Designing a minibinder against a Borreliaceae flagellar protein

The target is a flagellar protein from Borreliaceae: MSANEILKKHFRNLLLELKELKLILTIESNELQREEIEILSITNPKKDLILESIKNYYKTINAWLKFKNQKLDNFDYLIKEINLLKEEIYIKYQICCEILQQIANAKRKIPKIKKLQNLAVNNSPIMLDIKI

The starting minibinder, our first template: DLEEMKKEMEKKDKEFEEIEKELEKEIKKLEEKIEKGGGDDDDDKEELEDYKILYKHNKLIKEAFRKRSKILILIFELVEILNKN

A model of the two together, with the target as the first chain:
Amino acid sequence: MSANEILKKHFRNLLLELKELKLILTIESNELQREEIEILSITNPKKDLILESIKNYYKTINAWLKFKNQKLDNFDYLIKEINLLKEEIYIKYQICCEILQQIANAKRKIPKIKKLQNLAVNNSPIMLDIKI
Amino acid sequence: DLEEMKKEMEKKDKEFEEIEKELEKEIKKLEEKIEKGGGDDDDDKEELEDYKILYKHNKLIKEAFRKRSKILILIFELVEILNKN
């Protein structure tokens, strides 16, 4: 296998990993919109695997570029697809972060609301007498 | 912009760390109250369970933000190298 064929295989495998990441982020967003936060127990470990895989492709591609001093003219289509996936992943990242932030903010308020409701009932002795 | 992205990521991470510390404090306080037998046992146990669920969910969300942030930074750095070559 030639040096260019090996590098092209690495780009294709990177594309597959980016597509898998996009799928995971889509699944997360759908479940988080349904407030199924426990989905993160499944998807967070998958993110660890994807992170390690992308790190390895990053190191391999960067080493090939430095060592071979190669132009990437034959890879323009693959690089264009990688750029498109980057933009799609960035959009999904922003959407998911907003959903996660909204869920975190809402859940922080629940115990405070319960606490205030309990104080109002306990500090209203007239209302307690009526109930009896 | 990658640097602005990193700043936002650090800000959100700090927010989740602060929430986690607050939840740990409330859980510990409630556990001590229940152990001493000084509260309404059913209401305090329900409140404790609510805080434990919030703590678990906040940790999962914090981990999700951290892992997404690391991956996105790496993708942006990789694409920058590819575009230069």

Every structure here, and every effect of a mutation, comes from computer prediction rather than measurement.

1. Problem: Evaluate S to F at position 69, in the binder's second helix: is the predicted binding better, worse or equivalent? Solution: Equivalent. S69 hydrogen bonds to the target's Y93, while phenylalanine has no hydroxyl to offer and finds no stable partner. That bond looks dispensable, although small shifts elsewhere may offset its loss. The template stays.

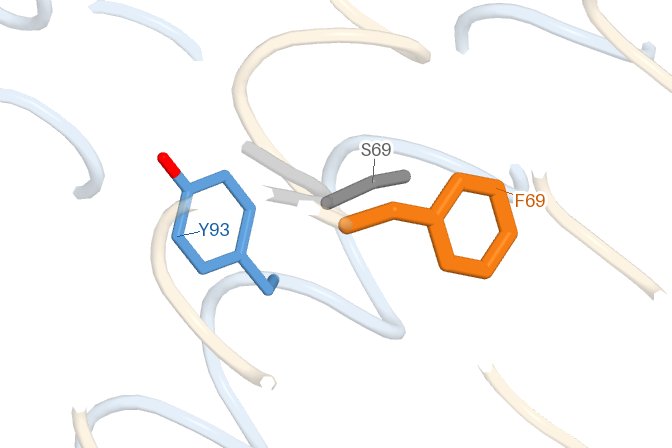
S to F at position 69 near the target's Y93, with the old side chain in gray, the new one in orange and target residues in blue. Each close-up shows one of several predicted models, with close polar atoms joined by dashes; the text counts only contacts that most of the models share.

2. Problem: Would L to S at position 60, in the second helix, be expected to strengthen the binder's grip? Solution: No, predicted binding stays roughly where it was. Serine still touches the target's L40 and keeps the backbone hydrogen bond to its N44. A backbone bond needs no particular side chain, which may explain why the smaller residue suffices. We keep L60.

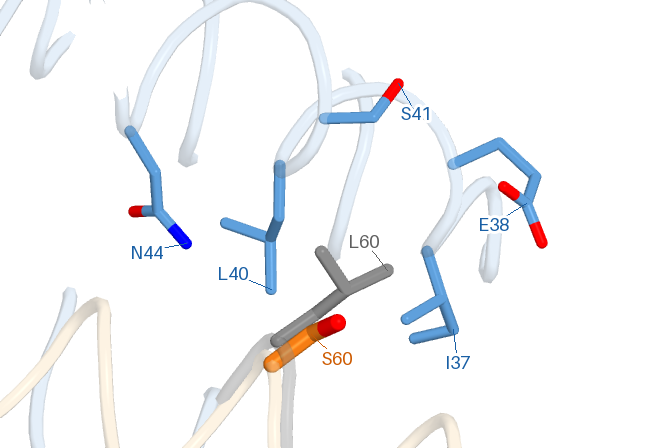
L to S at position 60, with the target's L40, S41 and N44.

3. Problem: True or false: K to M at position 56 plus K to Q at position 67, both in the second helix, would favor binding in the model. Solution: False; predicted binding is essentially unaffected. The lysines form salt bridges with the target's E38 and D48, respectively. M56 only grazes E38, while Q67 hydrogen bonds to the target's N44 backbone, K47 and D48. Those bonds may compensate, or the bridges may contribute little. Neither mutation is kept.

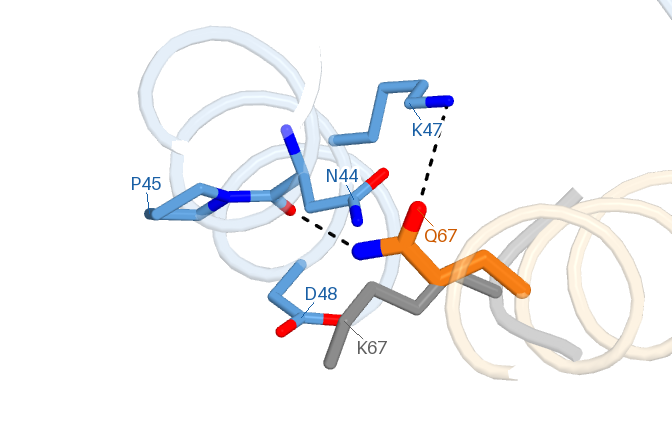
K to Q at position 67, with the target's N44, K47 and D48.

4. Problem: Good or bad for predicted binding: F to W at position 65, in the second helix? Solution: Neither. F65 rests against the target's C97, and the larger tryptophan also reaches its L100. Meanwhile, the binder's M5 and M9 lose touch with the target's Y90 and Y93, so gains and losses may cancel. The template is unchanged.

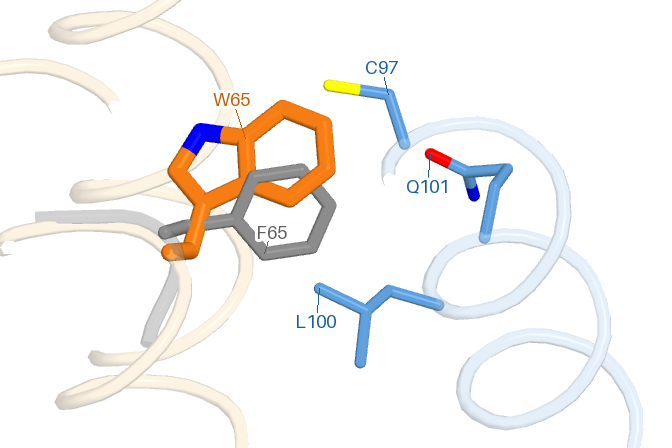
F to W at position 65, with the target's C97, L100 and Q101.

5. Problem: Does E to A at position 77, in the second helix, give a better, worse or equivalent predicted binder? Solution: Equivalent. Glutamate and alanine alike make only glancing contact with the target's Y58, so removing the charge probably takes little from the interface. E77 stays.

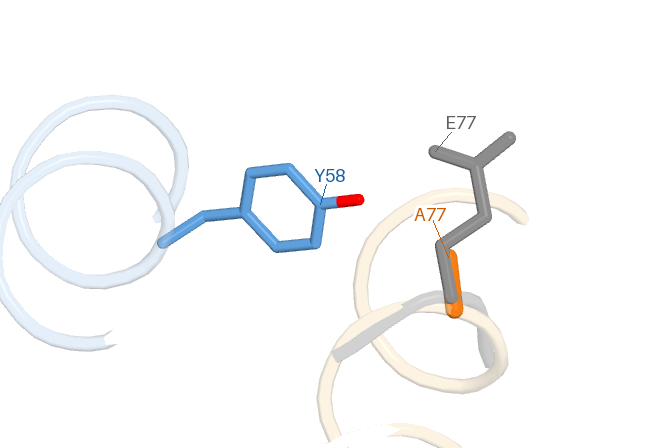
E to A at position 77, beside the target's Y58.

6. Problem: Would N to R at position 85, on the binder's tail, tighten the modelled grip? Solution: No, it stays about the same. N85 touches the target's L65. The longer arginine also reaches the target's L72 and hydrogen bonds to the backbone of its L65 and Q70. Chain ends tend to be mobile, which may limit what such contacts are worth. We keep N85.

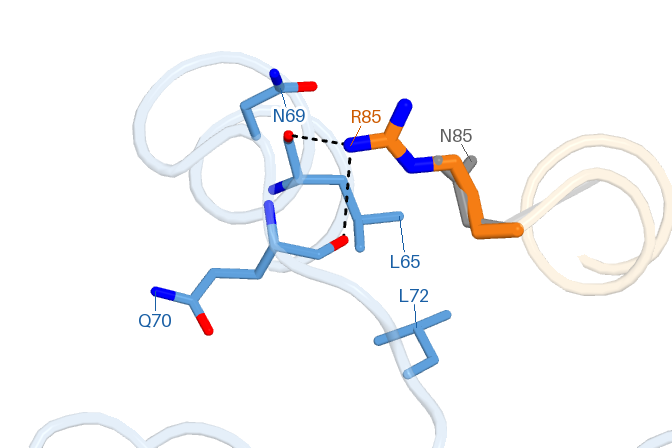
N to R at position 85, with the target's L65, Q70 and L72.

7. Problem: True or false: relative to the template, I to W at position 75, in the second helix, is predicted to favor binding. Solution: False; it is predicted to disfavor binding. I75 nestles among the target's L18, I54, K86 and I89, a largely hydrophobic pocket. Tryptophan keeps only K86 of these and picks up the target's Y90, and the binder shifts its position. The likely reason is that the double ring is too bulky for a space that suits isoleucine. I75 stays.

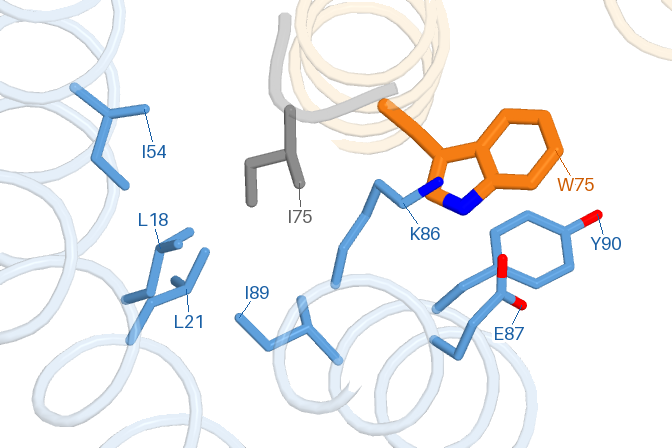
I to W at position 75, with the target's L18, I54, K86, I89 and Y90.

8. Problem: Good or bad for computed binding: M to F at position 9, in the first helix, together with F to H at position 65, in the second? Solution: Good. F9 keeps methionine's contact with the target's Y93, and position 65 moves from the target's C97 to that same tyrosine. The first helix also gains contacts: the binder's E8 hydrogen bonds to the target's Y90, and its K12 and F16 meet the target's C97 and Q101. Two rings around Y93 may help seat that helix, but neither mutation can be credited alone. This variant becomes the template.

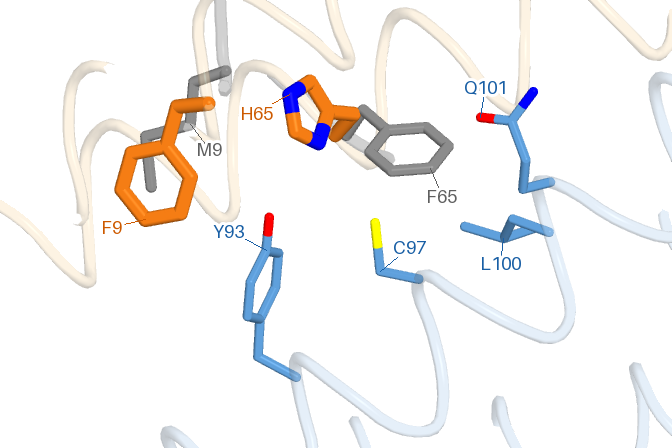
M to F at position 9 and F to H at position 65, with the target's Y93, C97 and Q101.

9. Problem: Evaluate M to L at position 5, in the first helix, with K to G at position 70, in the second: better, worse or equivalent in the prediction? Solution: Equivalent. Position 5 trades the target's Y90 for its Y93, and glycine gives up most of lysine's contact with the target's L51. The binder's F9 and H65 leave Y93 as its S69 engages it, suggesting that this tyrosine accepts several arrangements of partners. Neither mutation is carried forward.

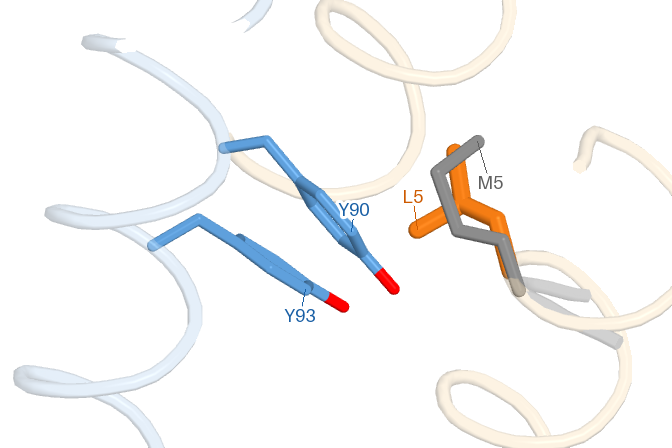
M to L at position 5, with the target's Y90 and Y93.

10. Problem: Would L to V at position 23, in the first helix, plus K to R at position 70, in the second, strengthen predicted binding? Solution: No, it holds roughly level. Valine, like leucine, only brushes the target's R108, and arginine lies against the target's L51 as lysine does. Both swaps preserve the chemistry and the contacts, which fits the result. The template stays.

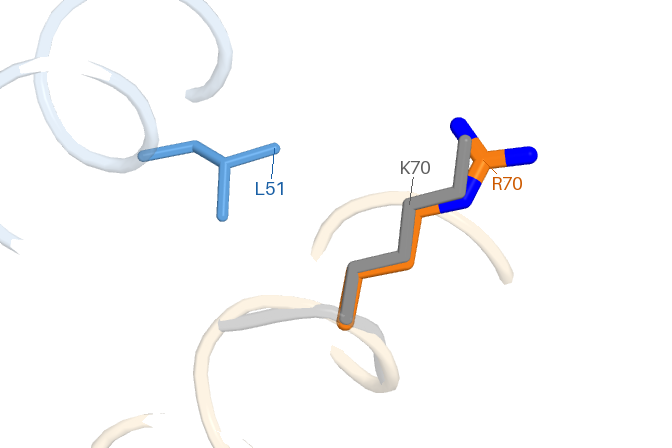
K to R at position 70, beside the target's L51.

11. Problem: True or false: E to S at position 8, in the first helix, with K to L at position 67, in the second, is expected to favor binding. Solution: False; the prediction hardly moves. S8 loses glutamate's hydrogen bond to the target's Y90. L67 still lies against the target's N44, K47 and D48, but cannot form the salt bridge with D48. As with glutamine earlier, position 67 seems to manage without a charge. We keep E8 and K67.

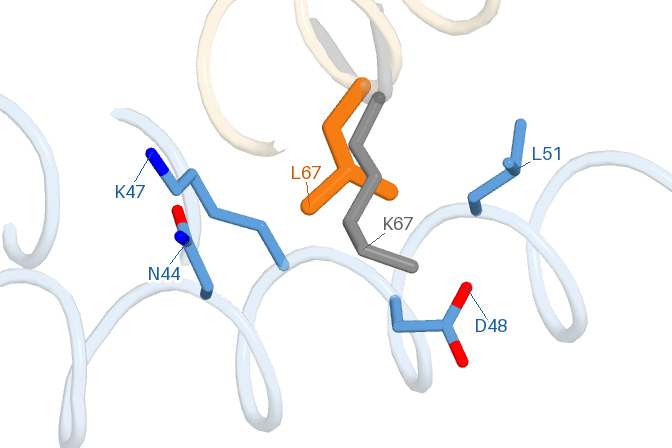
K to L at position 67, with the target's N44, K47 and D48.

12. Problem: Good or bad for modelled binding: I to L at position 71, in the second helix? Solution: Neither. Leucine retains isoleucine's contacts with the target's L21, K47 and L51, and adds its I50. The two side chains are equal in size and similarly hydrophobic, and this patch appears to accept either shape. I71 remains.

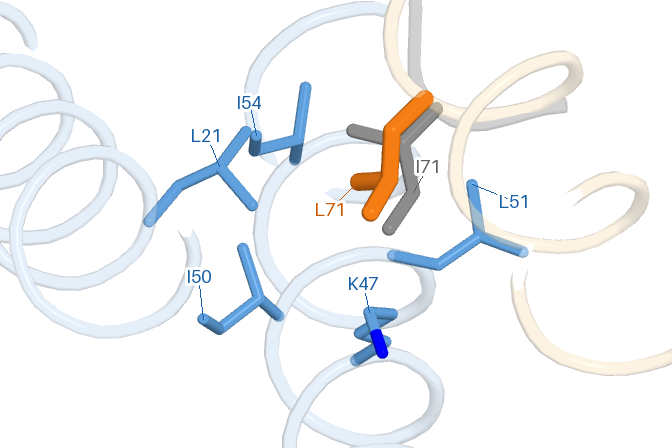
I to L at position 71, with the target's L21, K47, I50 and L51.

13. Problem: Is R to K at position 68, in the second helix, predicted to be better, worse or equivalent? Solution: Equivalent. In the current template, R68 lies against the target's L25, K47 and Y93. Lysine keeps all three and adds a salt bridge with the target's E28. Pairing a flexible, charged side chain with E28 is apparently not enough to help. The template is unchanged.

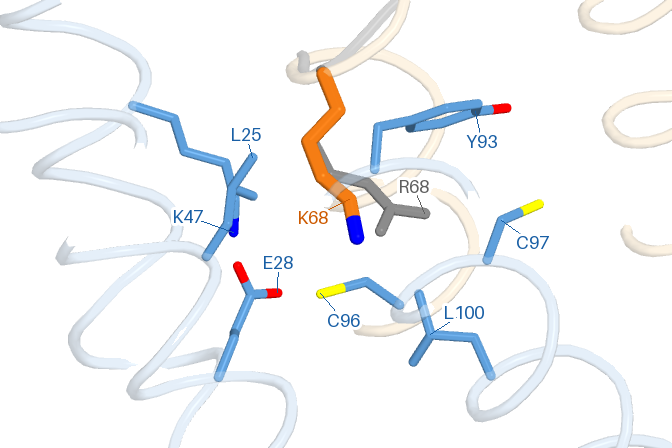
R to K at position 68, with the target's L25, E28, K47 and Y93.

14. Problem: Would R to Y at position 68 strengthen the predicted grip? Solution: Yes, it strengthens binding in the model. Tyrosine keeps arginine's contacts with the target's L25, K47 and Y93, adds its L21 and E28, and hydrogen bonds to E28. Nearby, the binder's H65 gains a hydrogen bond to Y93. Since lysine reaches E28 without benefit, the gain probably comes from a ring filling this partly hydrophobic site while removing a positive charge beside the target's K47. This variant becomes the template.

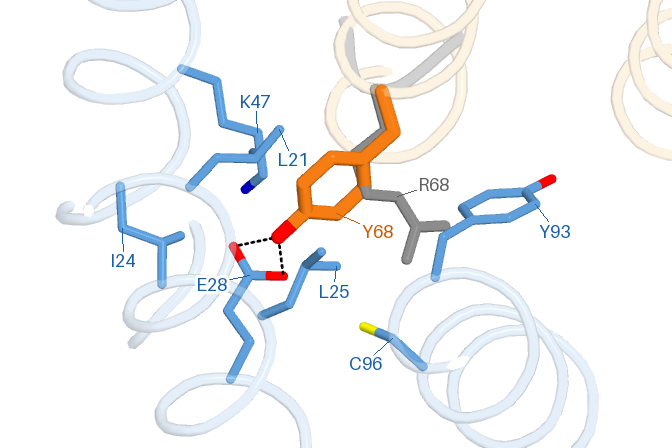
R to Y at position 68, with the target's L21, L25, E28, K47 and Y93.

15. Problem: True or false: with Y68 now in the template, I to L at position 71 would favor predicted binding. Solution: False; it is about the same. Leucine again adds the target's I50 to the existing contacts with its L21, K47 and L51. Although the binder's Y68 also touches L21 and K47, it seems to create no preference between the two shapes. We keep I71.

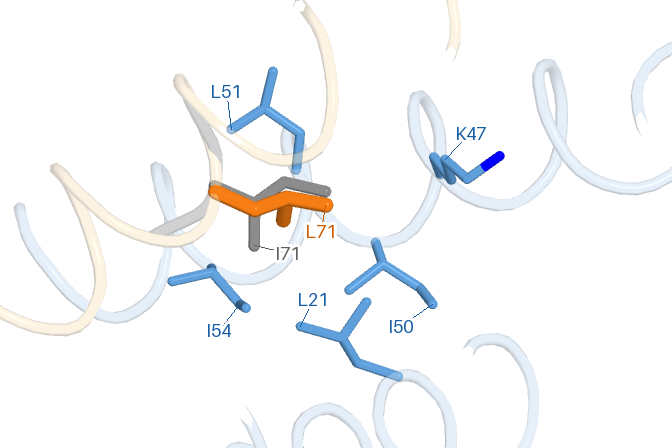
I to L at position 71 in the Y68 template, with the target's L21, K47, I50 and L51.

16. Problem: Good or bad for predicted binding: E to Q at position 47, in the binder's second helix? Solution: Neither. E47 forms a salt bridge with the target's K115, whereas neutral glutamine holds no lasting contact. The bridge lies at one end of the interface, where competition from water may make it worth little. E47 stays.

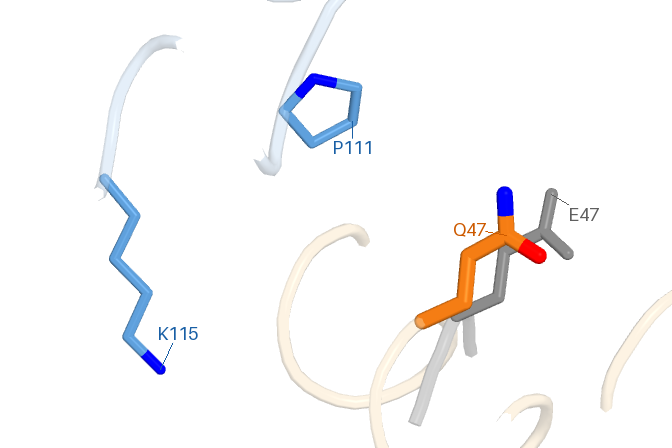
E to Q at position 47, with the target's P111 and K115.

The best design comes from variant 14 and carries M to F at position 9, F to H at position 65 and R to Y at position 68. It is predicted to bind far better than the starting design, with a confidently modelled interface.

Its sequence: DLEEMKKEFEKKDKEFEEIEKELEKEIKKLEEKIEKGGGDDDDDKEELEDYKILYKHNKLIKEAHRKYSKILILIFELVEILNKN

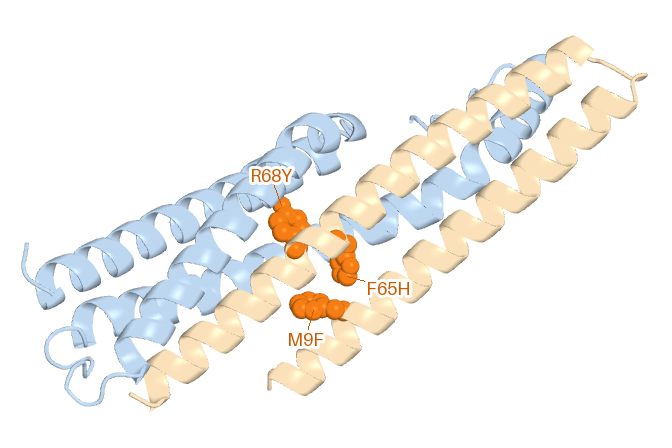
The final complex, with the target in pale blue, the binder in pale orange and the side chains that differ from the start as orange spheres.

So what does this target want? The predictions favor a long second helix that presents hydrophobic side chains along the target's helices. Binder position 75 suits a compact one such as isoleucine, facing the target's L18 and I54, and position 71 takes isoleucine or leucine. The binder's I61, L72, F76, L78 and L82 extend this surface, though no variant tests them.

At binder position 68, the predictions favor tyrosine over arginine or lysine, with its ring against the target's L21 and L25 and its hydroxyl available to the target's E28. They also favor the binder's F9 and H65, as a pair, around the target's Y93, with the first helix resting along the target's C97, Q101 and A104.

The salt bridges from binder positions 47, 56 and 67 appear replaceable, and extra contacts at position 85 bring no predicted gain. The thing to avoid is bulk at position 75, where tryptophan displaces the binder and weakens predicted binding.